Nanobody design against YchJ

The target was the UPF0225 protein YchJ.

Target sequence: MSQPCPCGSADEYSLCCGRIVSGERVAPDPSHLMRSRYCAFVMKDADYLIKSWHPTCNAAAFRDDIIAGFANTRWLGLTIFEHTWSEAENTGYVSFIARFSEQGKNGAIIERSRFIKENGQWYYIDGTRPQLGRNDPCPCGSGKKFKKCCGQ

Starting nanobody, numbered sequentially: QVQLQESGGGLVQAGESLRLSCAASGGTLSRYLMGWFRQAPGKEREFVASIVWSSGTSYAMDFVKGRFTISRDNSKNTLYLQMNSLKPEDTAVYYCAAREFHPFVPPRGYYDYWGQGTQVTVSS

Predicted complex (target, then binder):
């Protein structure tokens, strides 16, 4: 029961992302929404993943694809390296690296993700490739250059 | 490494239909999310539609919903975009794109592999 939150905070899951995934707490900003979605993948909570996507993404159509991904993916960590947002414009951005292993091969999802706030809730909607130099230190903290680490 | 080549673009009148094809080579598509994007002159590239190759689950943006249909033919390693009821505002270079499918990100995230594009021009 008492487990560190998979999002990488120092808190227990039940006091961190678990409160957001359960609906006890609304994510206060895009970074918390992204962390809660990462945790929901780790915890295999398809309903939360579908609810947290913006409705125009039609995430419910992808339910079987989401569930199939649970068995095939082992998550290795989440790093958020940019977070900007505006309450006035109800828009925010999170740049992240989510590392994983599938069938013994390591990979990473790297995106500058856009979020929109509607009716008091943040939703994940789309994304672009973040600006990272090939020779920059990898944001994941490995000490390697990006091209030799998460930039593959 | 996947290589993508679009075809089927051209000049058409408003209200007509056109089917774009994207031939893929250099690997299996079974783990890929495939998509169509378009870029009008002076505008940013915009997402149009995508399909999960293995399952066939698809998504299209509202501005083309009901008019454009994305599909694929696994035996031909080919992605299609059927475009009906074309309007002048659909004029753009259309790009085929691919990325590894991960349900963690939405279908209109970034894509890693791109074709060269095919021009679609719709005259009024």
């Amino acid at each position: 029961m008492s487990q560190p939150c998979p999002c990488g905070s120092a808190d227990e899951y039940s006091l961190c992302c678990g409160r957001i995934v359960s609906g006890e707490r609304v994510a206060p900003d895009p970074s918390h929404l992204m962390r809660s979605r990462y945790c929901a993948f780790v915890m295999k909570d398809a309903d939360y993943l579908i609810k947290s996507w913006h409705p125009t993404c039609n995430a419910a159509a992808f339910r079987d694809d989401i569930i199939a991904g649970f068995a095939n993916t082992r998550w290795l960590g989440l790093t958020i390296f940019e977070h900007t947002w505006s309450e006035a414009e109800n828009t925010g951005y999170v740049s992240f690296i989510a590392r994983f292993s599938e069938q013994g091969k390591n990979g990473a999802i790297i995106e500058r993700s856009r979020f929109i706030k509607e009716n008091g809730q943040w939703y994940y909607i789309d994304g672009t490739r973040p600006q990272l130099g090939r020779n920059d230190p990898c944001p994941c903290g490995s000490g390697k250059k990006f091209k030799k680490c998460c930039g593959q | 490494q996947v290589q993508l080549q679009e075809s089927g673009g051209g000049l058409v009148q408003a209200g007509e239909s056109l089917r774009l094809s994207c031939a893929a080579s250099g690997g299996t598509l079974s783990r890929y999310l495939m998509g169509w994007f378009r870029q009008a002159p002076g505008k940013e590239r915009e997402f149009v539609a995508s399909i999960v190759w293995s399952s066939g689950t698809s998504y299209a943006m509202d501005f083309v919903k009901g008019r454009f249909t994305i599909s694929r033919d696994n035996s031909k390693n080919t992605l299609y975009l059927q475009m009906n009821s074309l309007k002048p505002e659909d004029t753009a270079v259309y790009y085929c794109a691919a990325r590894e499918f991960h349900p963690f990100v939405p279908p209109r995230g970034y894509y890693d592999y791109w074709g060269q594009g095919t021009q679609v021009t719709v005259s009024s």

All structures and binding outcomes here were computed, not measured.

Trial 1. Binding was examined for Arg108Val, Gly109His and Asp112Tyr in CDR3, and the prediction was a loss relative to the starting design, which remained the incumbent. Arg108 and Asp112 had formed salt bridges with target Asp126 and Arg129. Val108 instead lay against target Cys57 and Phe62, while His109 and Tyr112 made new hydrogen bonds. These, and new salt bridges elsewhere, apparently did not compensate.

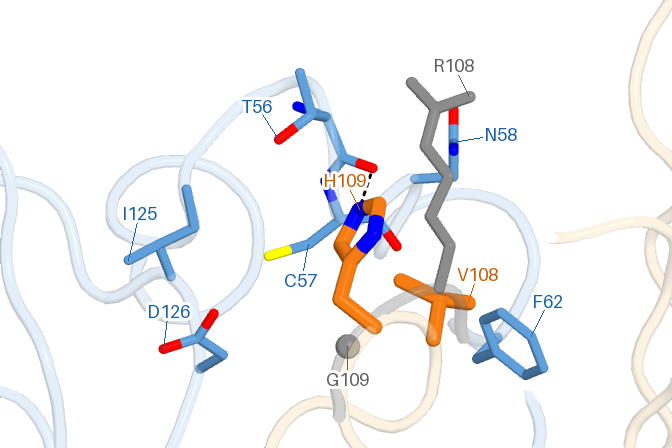
Arg108Val and Gly109His near target Thr56, Cys57, Phe62 and Asp126, with the old binder laid onto the new pose (old side chains gray, new ones orange, target blue). Dashes in these pictures mark polar contacts in a single prediction; the description keeps to bonds found in a majority of the models.

Trial 2. The predicted outcome of Ser58Thr and Tyr59Arg in CDR2 was a loss. Position 58 had little contact either way. Arg59 kept the hydrogen bond to the target's Thr56 backbone but lost the ring's packing against target Thr56, Asn58 and Phe62, which was the likelier cost.

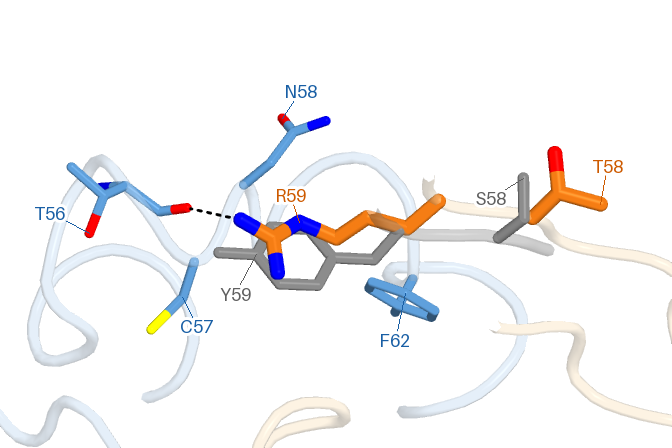
Ser58Thr and Tyr59Arg with target Thr56, Cys57, Asn58 and Phe62.

Trial 3. With Phe104Met and Val105Leu in CDR3, the variant was predicted to perform better and became the incumbent. Met104 stayed among target Phe41, Trp75, Phe96 and Ile109 and reached Ala98, though contacts with Met34, Arg37 and Tyr38 were lost. Leu105 added target Ile109 to its contact with Glu111. Flexible, nonpolar chains may have fitted this hydrophobic pocket and its rim better, but neither swap was tested alone.

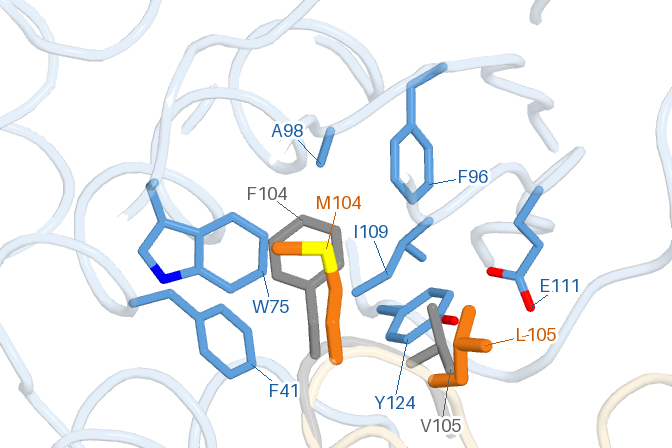
Phe104Met and Val105Leu with target Phe41, Trp75, Phe96, Ala98, Ile109 and Glu111.

Trial 4. For Thr57Glu with Arg108Ile, computed binding fell far below the incumbent's. Thr57 had touched target Phe62 and hydrogen-bonded to Asp65; Glu57 did neither and put a negative charge near target Asp64. Ile108 lost arginine's hydrogen bond to target Thr56 and hardly reached the surface. Either change could have hurt.

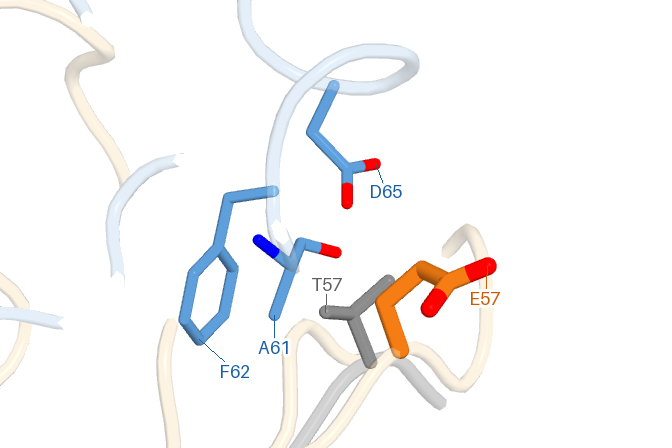
Thr57Glu with target Ala61, Phe62 and Asp65.

Trial 5. The modelled outcome of Thr57Lys was a loss. Lysine still rested on target Phe62 but gave up the hydrogen bond to Asp65 without forming a salt bridge. This acidic patch seemed to suit a short, well-placed hydroxyl better than a long positive chain.

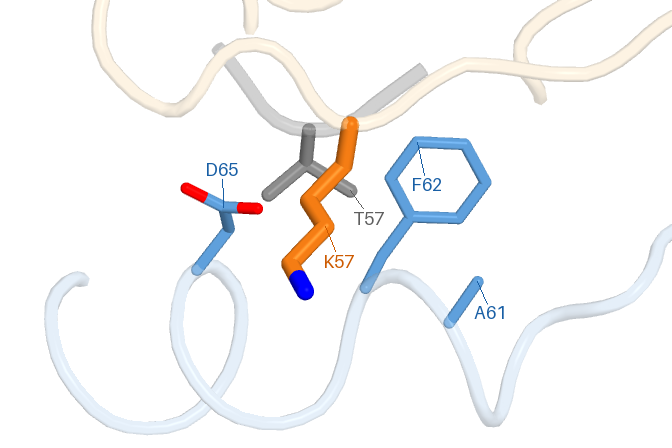
Thr57Lys with target Ala61, Phe62 and Asp65.

Trial 6. The Thr57Ile and Gly109Asn variant was predicted to perform far worse than the incumbent. Isoleucine, branched like threonine but lacking its hydroxyl, kept target Phe62 and lost the bond to Asp65. Asn109 added hydrogen bonds to target Glu111, Tyr124 and the Gly127 backbone. The missing hydroxyl was again a suspect, although Asn109 may have contributed.

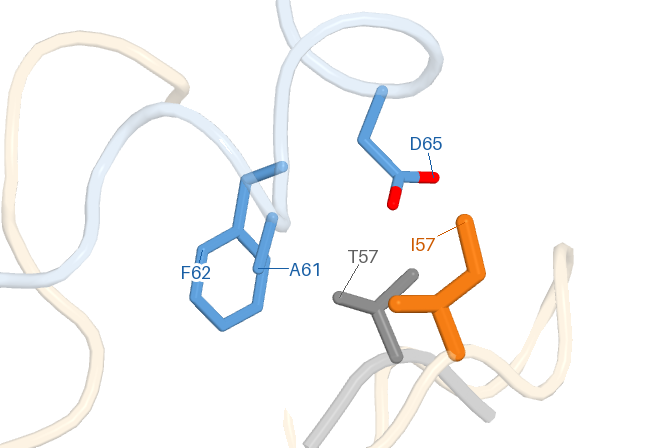
Thr57Ile with target Ala61, Phe62 and Asp65.

Trial 7. Binding was modelled for Ser55Gly with Leu105Asp, and the result was a large loss. Gly55 removed CDR2's other hydrogen bond to target Asp65. Asp105 replaced packing on target Ile109 and Glu111 with a negative charge beside Glu111, where repulsion was likely.

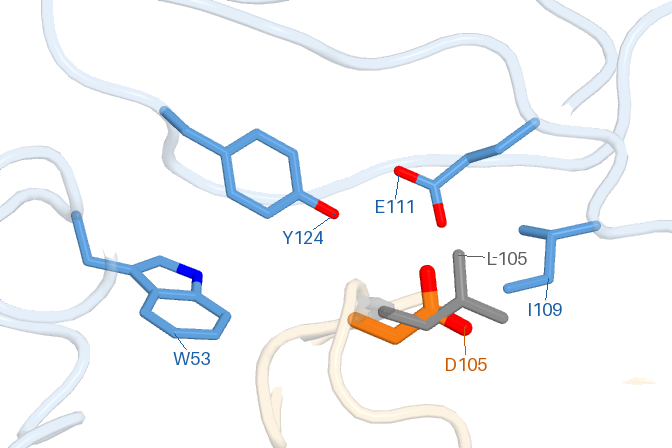
Leu105Asp with target Trp53, Ile109, Glu111 and Tyr124.

Trial 8. The predicted outcome of Pro106Ser was an improvement, and it joined the incumbent. Serine kept proline's contacts with target Tyr124 and Asp126, added Trp53, and hydrogen-bonded to the Ile125 backbone. Its own backbone also bonded to target Tyr124. Proline has neither a hydroxyl nor a backbone NH, so supplying donors to this strand probably explained the gain.

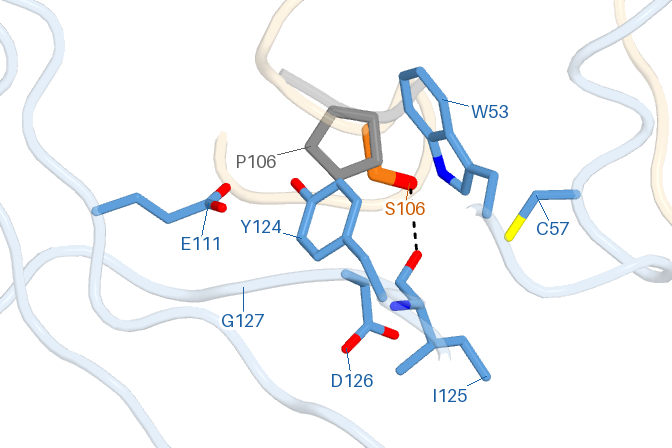
Pro106Ser with target Trp53, Tyr124, Ile125 and Asp126.

Trial 9. With Leu105Ala and Tyr110Trp, predicted performance was about on par with the incumbent, which was kept. Ala105 lost its contact with target Ile109. Trp110 retained packing on target Glu111, Thr128 and Arg129, and traded a hydrogen bond to the Ile110 backbone for one to Glu111. The swaps may have offset each other, or both mattered little.

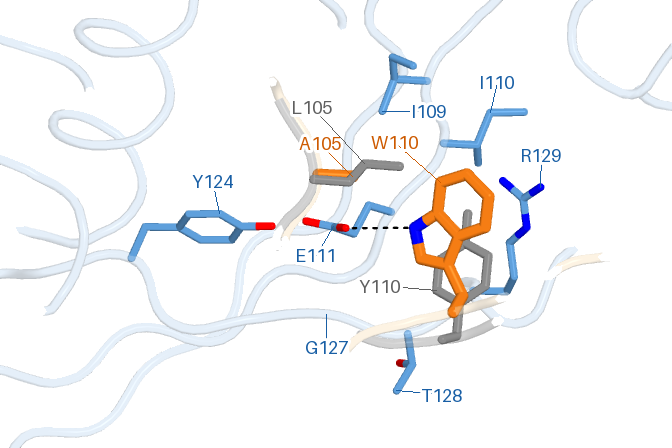
Leu105Ala and Tyr110Trp with target Ile109, Ile110, Glu111, Thr128 and Arg129.

Trial 10. For Tyr110His, computed binding was about level with the incumbent's, so tyrosine stayed. Histidine lost the contacts with target Ile110 and Glu111 but still lay on Thr128 and Arg129 and kept the main-chain hydrogen bond with Gly127. Those features, shared by all three rings tried here, seemed sufficient.

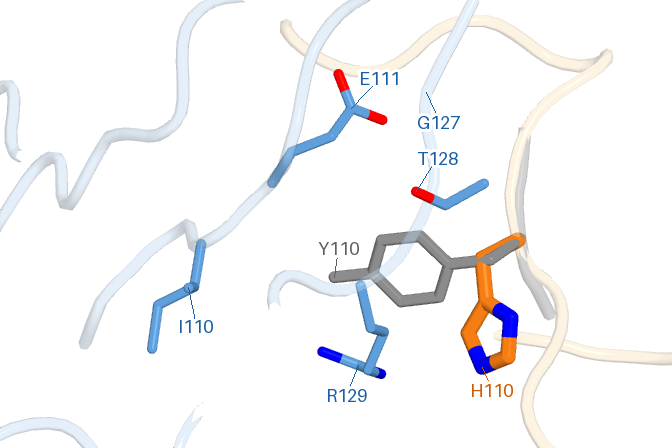
Tyr110His with target Ile110, Glu111, Gly127, Thr128 and Arg129.

Trial 11. The predicted outcome of Phe101Tyr, Leu105Met and Gly109Ser was an improvement, and all three were carried forward. Tyr101 lay against target Asp65 as before, and Met105 kept Ile109 but left Glu111. Where glycine had made only glancing contact, Ser109 hydrogen-bonded to target Glu111 and the Gly127 backbone. Binder Arg108 also regained its salt bridge with target Asp126. These polar links plausibly helped, though Asn109 had made similar bonds in a losing variant.

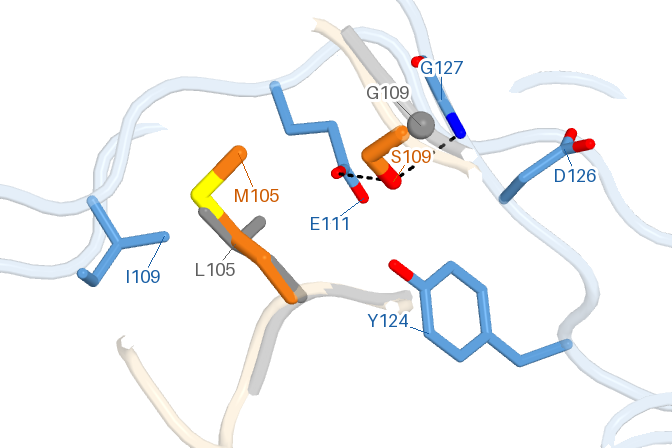
Leu105Met and Gly109Ser with target Ile109, Glu111, Asp126 and Gly127.

Trial 12. The Ser58Tyr, Tyr101Phe and Tyr111Gln variant was predicted to perform about as well as the incumbent and was not adopted. Tyr58 only grazed target Phe62, and Gln111 gained a backbone hydrogen bond to target Arg129. Phe101 met target Asp65 just as tyrosine had, suggesting that the hydroxyl at 101 added little.

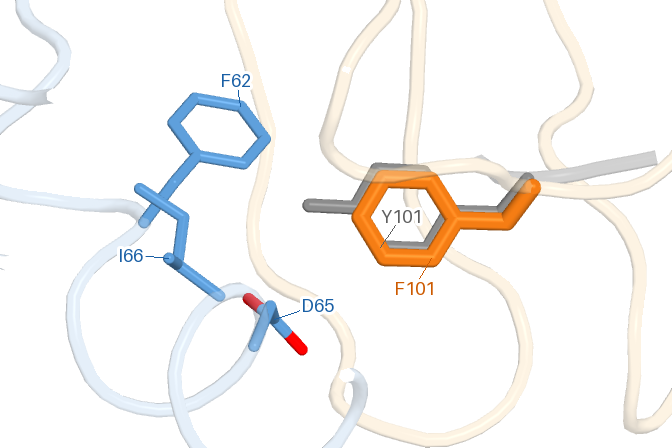
Tyr101Phe with target Phe62, Asp65 and Ile66.

Trial 13. Binding was modelled for Val52Ile in CDR2, and the result was near parity, so valine stayed. Both residues sat against target Phe62 and Asp65, and the extra carbon found no new partner.

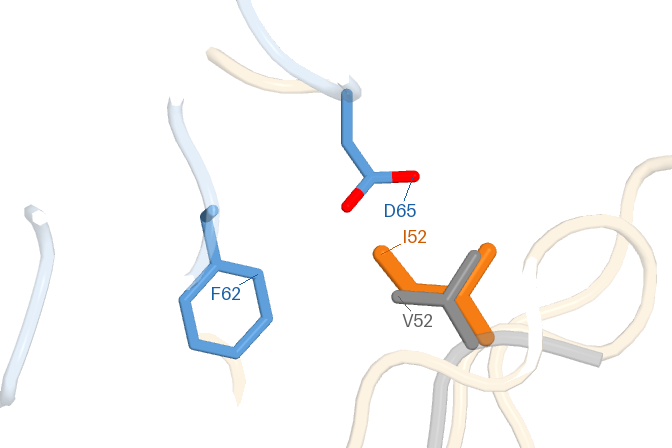
Val52Ile with target Phe62 and Asp65.

Trial 14. The predicted outcome of Val52Gly, Ser58Glu and Ser106Lys was a large loss. The complex could not be modelled reliably, so new contacts offered no explanation. Glycine removed the side chain that had covered target Phe62, and lysine may have been too long for serine's place beside target Trp53 and Tyr124.

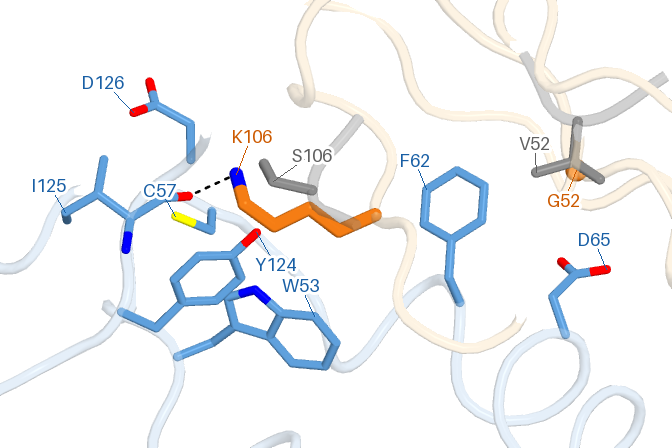
Val52Gly and Ser106Lys with target Trp53, Phe62, Asp65 and Tyr124.

Trial 15. With Tyr59Pro, Ser109Arg and Tyr111His, the variant was predicted to perform far worse than the incumbent. Pro59 kept only target Phe62, losing Cys57, Asn58 and the bond to the Thr56 backbone. Arg109 exchanged serine's hydrogen bonds for a salt bridge with target Glu111, and His111 made no lasting contact. Losing Tyr59 was a plausible cause, as in trial 2, but was not isolated.

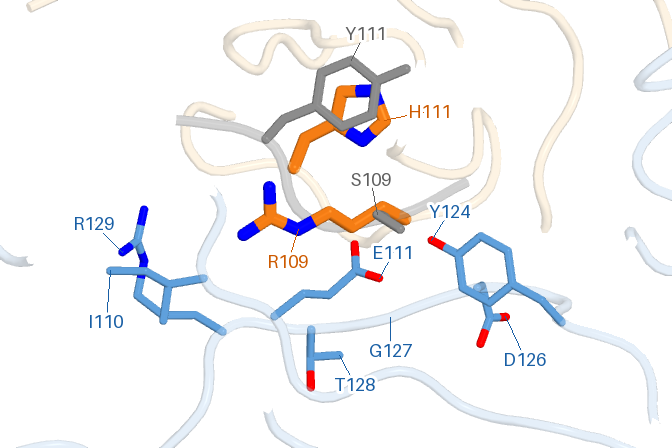
Ser109Arg and Tyr111His with target Glu111, Gly127, Thr128 and Arg129.

The best design came from trial 11 and carried Phe101Tyr, Phe104Met, Val105Met, Pro106Ser and Gly109Ser. It was predicted to bind far better than the starting nanobody, with a confidently modelled interface.

Final sequence: QVQLQESGGGLVQAGESLRLSCAASGGTLSRYLMGWFRQAPGKEREFVASIVWSSGTSYAMDFVKGRFTISRDNSKNTLYLQMNSLKPEDTAVYYCAAREYHPMMSPRSYYDYWGQGTQVTVSS

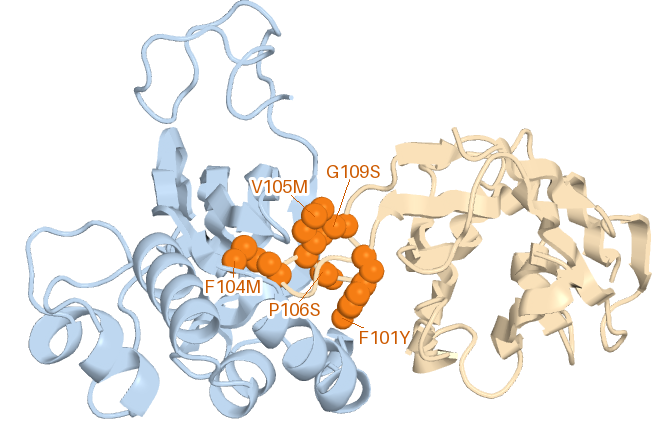
The final complex, with the target pale blue, the binder pale orange and side chains that differ from the start as orange spheres.

In CDR3, the predictions favored methionine at 104 in the target's hydrophobic pocket around Phe41, Trp75 and Phe96, with a nonpolar neighbor at 105. They favored small hydroxyl residues at 106 and, less certainly, 109, bonding to the target's Tyr124 to Gly127 stretch. The best design also retained Arg108 and Asp112 opposite target Asp126 and Arg129. Position 110 accepted several aromatic rings.

In CDR2, the predictions favored Ser55 and Thr57 as hydrogen-bond donors to target Asp65, with Tyr59 and valine or isoleucine at 52 covering target Phe62. Variants fared worse when they removed those hydroxyls, replaced Tyr59 or Arg108, or put an acid near target Asp64 or Glu111, though most of that evidence came from combined swaps.